# Fitting a nanobody to an Indibacter alkaliphilus peptidase

How do you grip a patch of greasy strands and loops while satisfying the polar side chains and backbone groups around it? That is the problem at this site on the peptidase S9 (prolyl oligopeptidase active site region) of Indibacter alkaliphilus. All structures and binding outcomes here are computed predictions, with no measurements behind them.

Target: MDKLYTLSDPQIAPDGKSILVVVAKPDTLTNKFKSSIHQVDIATQSSQQLTFDRVSVSSPKWSPSGTQMAFIAADAEKKSQIFVLTMAGGEAKQITNSPTGVLVFSWRPDGKMIAFSQFDEVANKKK

Starting nanobody: EVQLVESGGGLVQAGGSLRLSCVASGINIEHHLLAWYRQPPGNERDWVATIVGDLILYADSVKGRFTVSRDNAKNTLYLQMNSLEPEDTATYYCWDWLLNIWGQGTLVTVSS

Predicted structure:
Amino acid sequence: MDKLYTLSDPQIAPDGKSILVVVAKPDTLTNKFKSSIHQVDIATQSSQQLTFDRVSVSSPKWSPSGTQMAFIAADAEKKSQIFVLTMAGGEAKQITNSPTGVLVFSWRPDGKMIAFSQFDEVANKKK
Amino acid sequence: EVQLVESGGGLVQAGGSLRLSCVASGINIEHHLLAWYRQPPGNERDWVATIVGDLILYADSVKGRFTVSRDNAKNTLYLQMNSLEPEDTATYYCWDWLLNIWGQGTLVTVSS
């Protein structure tokens, strides 16, 4: 049972006191893997799950201040989008509406903006 | 059953070296978040180092002296301790975050 779990994408907090990790585990209802993002406090050994009710999540990144986390998850149309949540609490909010899905992203150093790229359109690859 | 078993502790003089081992069974350590903690006599347990994926973190008090490594074929986590000081005297534990499982610990005594 425990052998089926995997951890990936560790991200150290800006203050160095906690880590974000992606936990992937099997979902017995769908026979597919589901993933969630967790925060692990190094000194106290406490942790909490940050994402819920999602098939998969990936690419967690701390905001520069450590007060927010951005991550990739599917929207209702199964396109990858960037979501942001506040570490103090609350629901993650979708901040992109890419028609082809988000590939990669990064926080601007001041924490006020996110830059991202998206997949090319499949039917017509025009410049 | 998942178990973590530490070994390699002992008595060493200040300035010396020891290598601790943590042998895991029931999990594949390659895919787990693992850490070393130590408990000095009469004190609380202190964080020493963490390894997850390619990320390795050290407490300030041990940076440059201690090195963490993993041997996936032996399913073993190591702590190489160099330039040991009397304040490094403690029982050293390995810990798995996902399962919240501790080993039994191995005692390191550094004499002055």
């Amino acid at each position: 049972m425990d052998k089926l779990y995997t951890l990936s994408d560790p991200q150290i907090a800006p203050d160095g006191k906690s880590i974000l990790v992606v936990v992937a585990k099997p979902d017995t209802l769908t026979n597919k893997f589901k993933s969630s993002i967790h925060q692990v406090d190094i000194a106290t050994q406490s942790s909490q799950q940050l994402t819920f009710d999602r098939v998969s999540v990936s690419s967690p990144k701390w905001s520069p201040s450590g007060t927010q986390m951005a991550f990739i998850a599917a929207d209702a149309e199964k396109k990858s989008q960037i979501f942001v949540l506040t570490m103090a609490g609350g629901e993650a909010k979708q901040i992109t509406n890419s028609p082809t899905g988000v590939l990669v992203f990064s926080w601007r150093p001041d924490g006020k903006m996110i830059a991202f790229s998206q997949f090319d359109e499949v039917a017509n690859k025009k410049k | 059953e998942v178990q973590l078993v530490e070994s390699g502790g002992g008595l060493v003089q200040a300035g010396g070296s020891l290598r601790l081992s943590c042998v895991a069974s029931g999990i594949n350590i390659e895919h787990h978040l693992l850490a070393w903690y130590r408990q000095p006599p009469g004190n609380e347990r202190d964080w020493v180092a963490t390894i997850v994926g390619d990320l390795i973190l050290y407490a300030d008090s041990v940076k440059g002296r201690f090195t963490v490594s993993r041997d996936n074929a032996k399913n073993t986590l190591y702590l190489q301790m160099n330039s040991l000081e009397p304040e490094d005297t403690a029982t050293y534990y390995c810990w798995d975050w996902l399962l919240n499982i501790w080993g039994q610990g191995t005692l390191v005594t550094v004499s002055s």

Numbering is sequential along each chain, with no antibody scheme, and residues belong to the binder unless I mark them as the target's.

At the start, W97 in CDR3 lies against target L7, V21, V23, H38, V40 and S47. CDR2 covers target L7, P10, I12 and I19, while H31 in CDR1 pairs backbones with target L7. Framework residues meet target I42 and Q45. This design is the current lead until a variant beats it.

## 1. L33Y+I56L+L57Y

If L33Y+I56L+L57Y goes in, the current lead is predicted to remain by far the better binder. Two tyrosines replace leucines that rest on target V40 (L33) and target I12 and I19 (L57); I56 has no lasting contact. The variant has no reliable pose, so contacts cannot explain the loss.

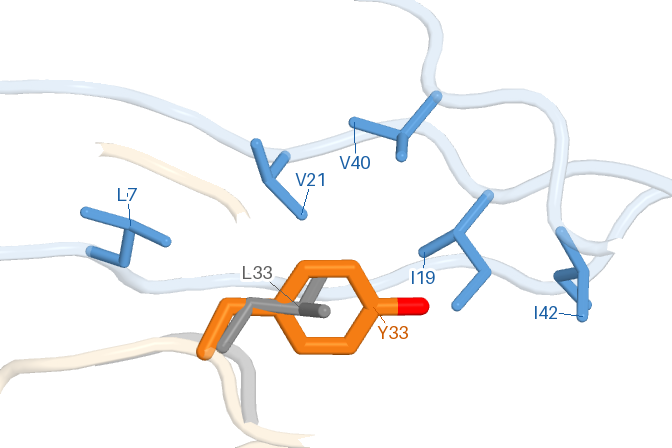
L33Y overlaid on the lead's pose, with the old side chain gray, the new one orange and target residues including I19 and V40 blue. These views use one predicted model apiece and draw its polar contacts as dashes; the discussion ignores those that don't recur across predictions.

## 2. L33Q+V52G+L98V

With L33Q+V52G+L98V, the modelled hold on the target loosens sharply. Glutamine makes the partner of target V40 polar, glycine deletes the side chain covering target L7 and P10, and valine shortens the one against target Y5. Lost hydrophobic packing is plausible, though the new pose is uncertain.

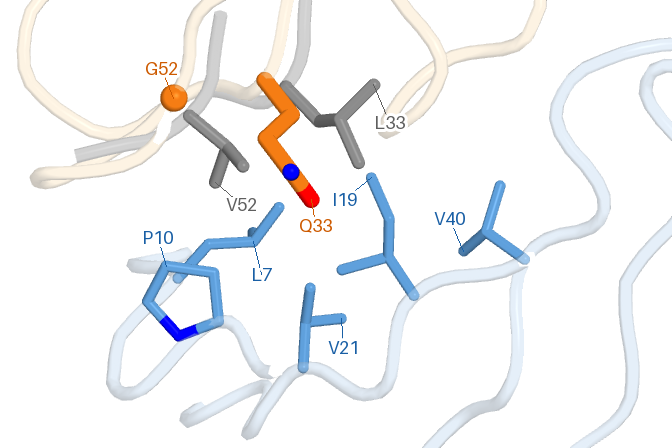
L33Q and V52G overlaid on the lead's pose, near target L7, P10 and V40.

## 3. H31Y+W97M+L98V

The predicted change in binding for H31Y+W97M+L98V is a large decrease. Methionine lacks the broad ring of W97 and its ability to donate a hydrogen bond to target S47. But the residues against target T6 and Y5 change too, and no dependable pose shows what is lost.

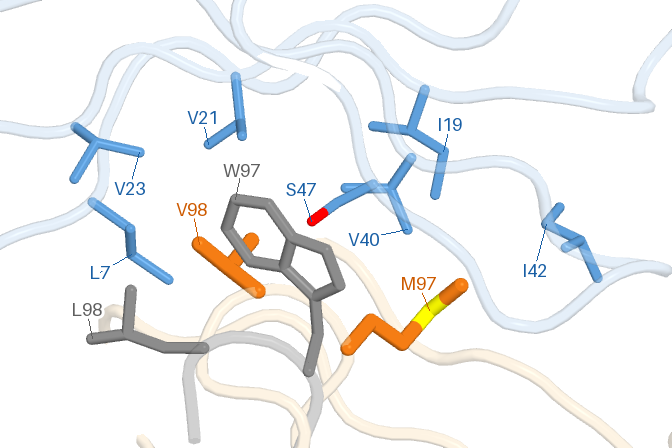
W97M and L98V with target L7, V21, V40 and S47.

## 4. I27R+L57Y+W97F

The computed effect of I27R+L57Y+W97F on binding is detrimental. Phenylalanine keeps a ring at 97 but cannot hydrogen bond to target S47. Arginine replaces a residue that only grazes target D2, and tyrosine replaces the leucine on target I12 and I19. Where the new side chains settle is unclear.

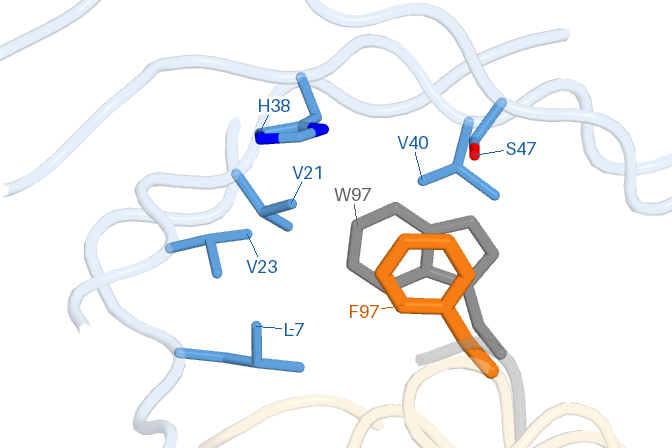
W97F among target L7, H38, V40 and S47.

## 5. I27V+L33K+L99Y

When I27V+L33K+L99Y is applied, binding is expected to weaken greatly. In the lead, L99 leans on target D2 and I27 brushes it. Lysine at 33 would bring a charge against nonpolar target V40, which may be costly, but there is no trustworthy pose to check.

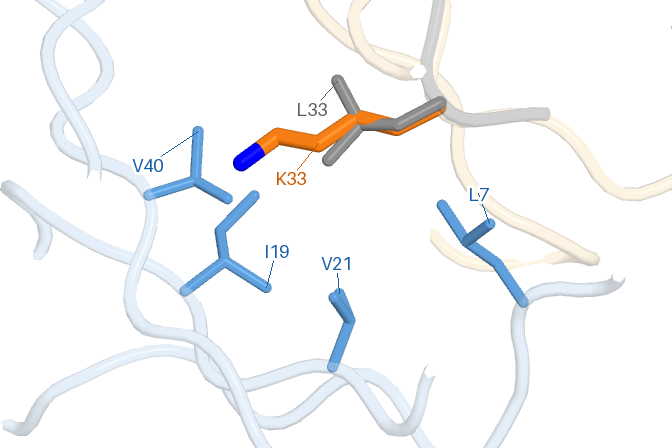
L33K overlaid on the lead's pose, beside target L7, I19, V21 and V40.

## 6. L55V+L98Y+L99K

If L55V+L98Y+L99K is made, the current lead stays ahead in predicted binding. The three leucines cover target P10 and I19, target Y5, and target D2, respectively. Lysine could in principle pair with that aspartate, but the variant's placement is too uncertain to support a salt bridge.

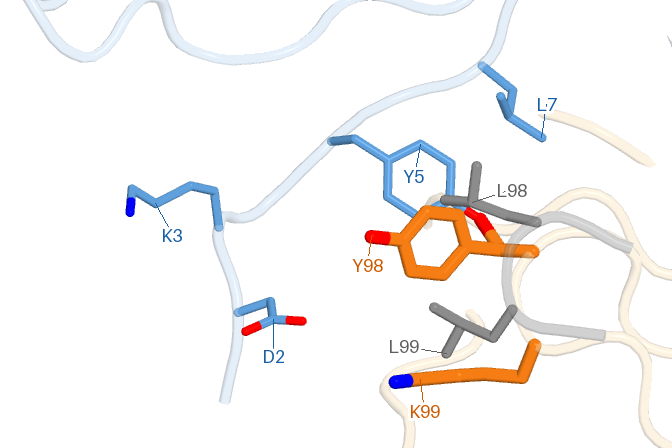
L98Y and L99K with target D2, K3, Y5 and L7.

## 7. L33I+L55M+L57V

With L33I+L55M+L57V, the predicted grip becomes much looser. These leucines meet target V40, P10, I12 and I19, and every replacement is still hydrophobic, yet no convincing pose emerges. That suggests shape and reach matter here as well as greasiness.

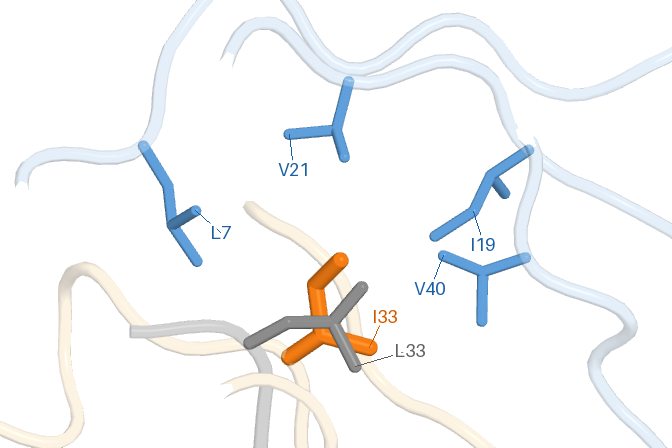
L33I beside target L7, I19, V21 and V40.

## 8. L57Y+W97Y+L98P

For L57Y+W97Y+L98P, predicted binding increases, and this variant becomes the current lead. Y97 gives up tryptophan's contacts with target V21 and V23, keeps target L7, V40 and S47, and shifts the hydrogen bond from target S47 to H38. P98 adds target L7 to the contact with target Y5 and may stiffen CDR3. Y57 still covers target I12 and I19.

Meanwhile, L55 lets go of target I19, and L99 of target D2. L57Y also appears in two losing variants, so the credit belongs to the combination.

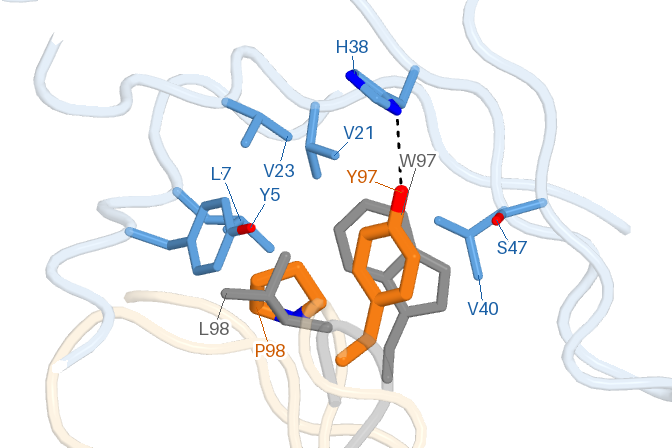
W97Y and L98P with target Y5, L7, H38 and S47.

## 9. I29V+L33Y+L55F

The modelled effect of I29V+L33Y+L55F on binding is favorable, and all three mutations carry forward. L33 by now only skims target L7, I19 and V40, whereas Y33 sits against the last two. F55 keeps target P10, and position 29 still has no steady partner. Elsewhere, V52, Y57 and Y97 gain packing on target L7, P10 and H38, respectively.

Y33 may fill space that leucine leaves open. Variant 1 also carries Y33 and Y57, however, so their value seems to depend on context.

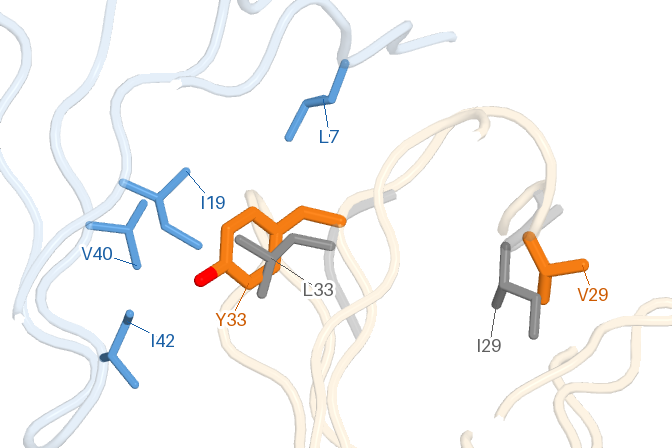
L33Y and I29V with target L7, I19, V40 and I42.

## 10. F55Y+Y57V+P98G

When F55Y+Y57V+P98G is applied, binding is predicted to weaken severely. Valine replaces a ring spanning target P10, I12 and I19, glycine removes the proline on target Y5 and L7, and position 55 gains a hydroxyl near target P10. Reduced packing and a floppier CDR3 are reasonable guesses, absent a reliable pose.

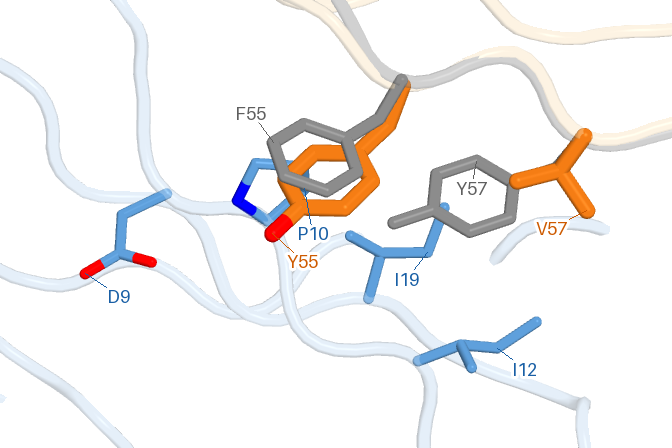
Y57V and F55Y overlaid on the lead's pose, near target P10, I12 and I19.

## 11. H32Y+Y33R+P98I

If H32Y+Y33R+P98I goes ahead, the current lead is expected to be the much stronger binder. H32 and P98 both rest on target Y5, while Y33 covers target I19 and V40. Arginine probably suits that nonpolar pair poorly, echoing the earlier lysine, but the variant cannot be placed with confidence.

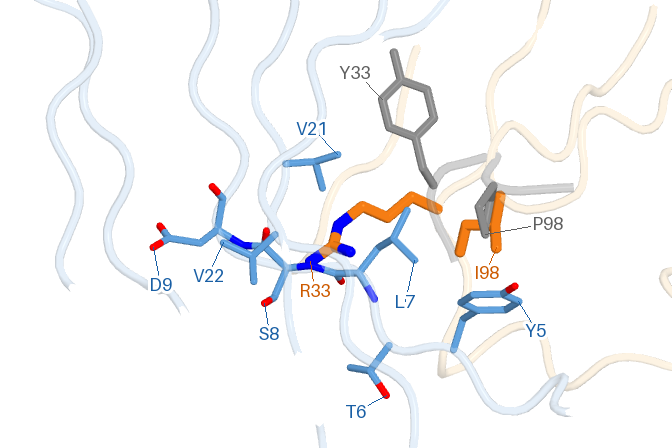
P98I and Y33R overlaid on the lead's pose, with target Y5, L7 and V21.

## 12. F55L+I56L+L99S

With F55L+I56L+L99S, the computed hold tightens, giving a new current lead. The restored L55 reaches target I12 as well as P10. Position 56 still makes no steady contact, and S99 grazes target D2 where leucine grazed target M1 and Y5.

H32 now leans on target D2 and hydrogen bonds to its backbone, and Y57 bonds to the backbone of target G16. V52 loses its packing on target L7, and Y57 on target P10. The gain may therefore come partly from the interface resettling.

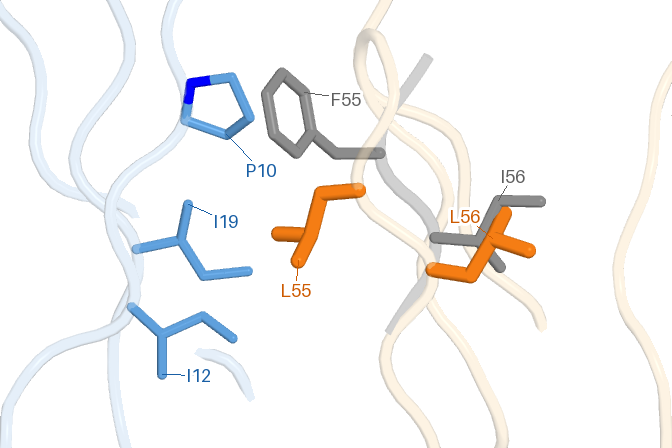
F55L and I56L with target P10, I12 and I19.

## 13. Y33L+Y57A+P98L

For Y33L+Y57A+P98L, predicted binding drops steeply. L33 keeps target V40 but loses target I19. A57 hardly reaches target I12, giving up target I42 and the bond to target G16, while L98 retains target Y5 and L7. H32 and W95 also lose packing on target D2 and V40, respectively. Removing two aromatic rings probably contributes, though no mutation is isolated.

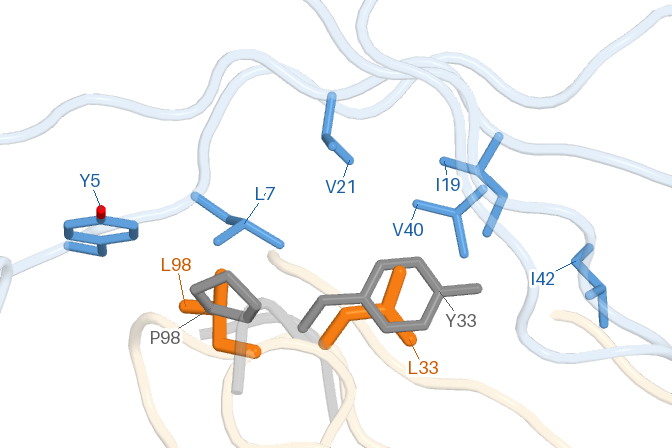
Y33L and P98L with target Y5, L7, I19 and V40.

## 14. I27G+H31T+Y33T

The predicted effect of I27G+H31T+Y33T on binding is strongly detrimental. I27 only brushes target D2 and K3, but H31 lies on target T6 and pairs backbones with target L7, and Y33 covers target I19 and V40. Threonines may be too short to preserve that packing; the new pose is unresolved.

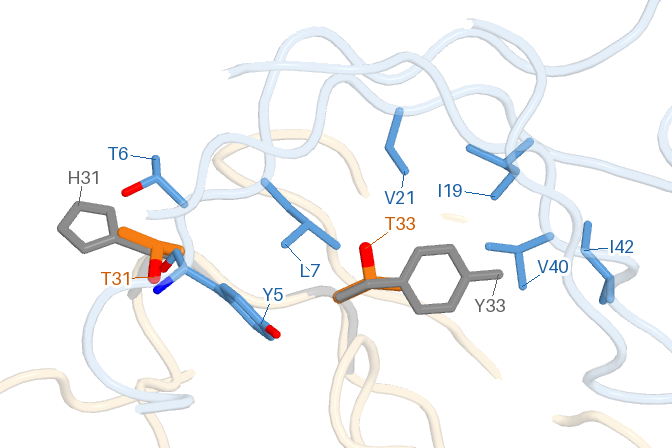
Y33T and H31T overlaid on the lead's pose, near target T6, L7, I19 and V40.

## 15. I27V+N28L+Y57F

When I27V+N28L+Y57F is applied, modelled binding weakens greatly. F57 packs against target I12 and I19 but loses target I42 and the bond to target G16. Positions 27 and 28 lose their faint contacts around target D2 and K3, L55 leaves target I12, and Y97 loses a hydrogen bond that the lead makes to target S47. This points to the Y57 hydroxyl, although the CDR1 mutations could share the blame.

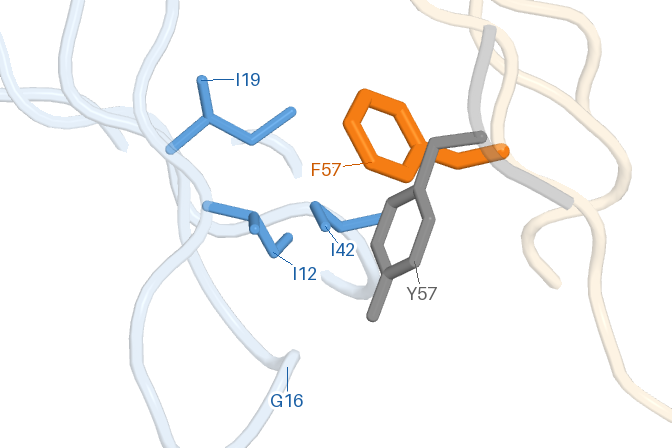
Y57F with target I12, G16, I19 and I42.

## 16. N28L+L55M+Y97F

If N28L+L55M+Y97F is made, the current lead is predicted to bind better than the variant. F97 packs against target L7, H38, V40 and S47 without tyrosine's hydrogen bonds. M55 keeps only target P10, and L28 no longer brushes target K3. Y57 also trades target G16 and I42 for I19, so polar losses in both CDR2 and CDR3 may contribute.

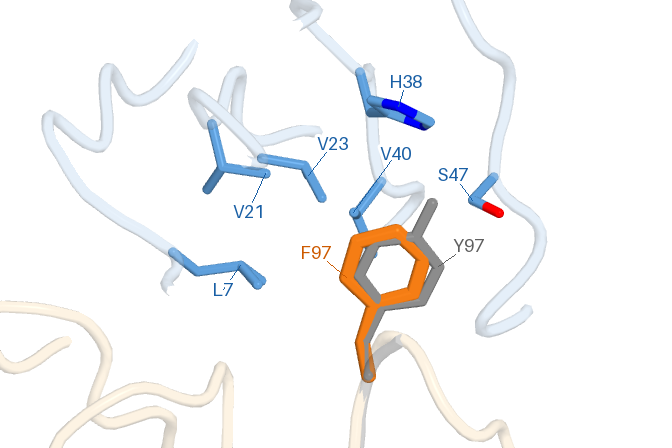
Y97F among target L7, H38, V40 and S47.

## What this target wants from a binder

The best design is variant 12, predicted to bind far better than the start. It carries I29V+L33Y+I56L+L57Y+W97Y+L98P+L99S.

Final sequence: EVQLVESGGGLVQAGGSLRLSCVASGINVEHHYLAWYRQPPGNERDWVATIVGDLLYYADSVKGRFTVSRDNAKNTLYLQMNSLEPEDTATYYCWDYPSNIWGQGTLVTVSS

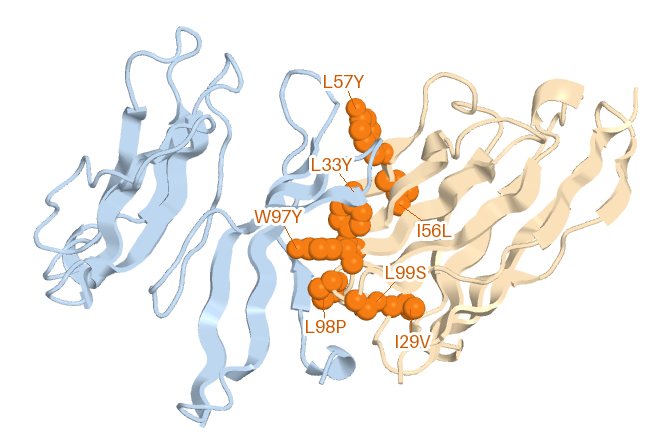
The whole final complex, with the target pale blue, the binder pale orange and side chains that differ from the start as orange spheres.

The predictions favor rings that cover hydrophobic surface and hydroxyls that reach its polar edge. Y33 covers target I19 and V40. Y57 lies on target I12 and I42 and bonds to the backbone of target G16, while Y97 lies on target L7 and V40 and bonds to target H38 and S47. Nonpolar side chains fill in around them: P98 on target Y5 and L7, and V52 and L55 on target P10.

Unchanged residues support this core. H31 and H32 bond to the target backbone, and Y37, W47, W95 and W102 gather around target I42 and Q45.

Because the mutations come in groups, the warnings are inferences too. The predictions disfavor charged or small polar residues at 33, short side chains at 57, phenylalanine in place of tyrosine at 57 or 97, and replacing the proline at 98.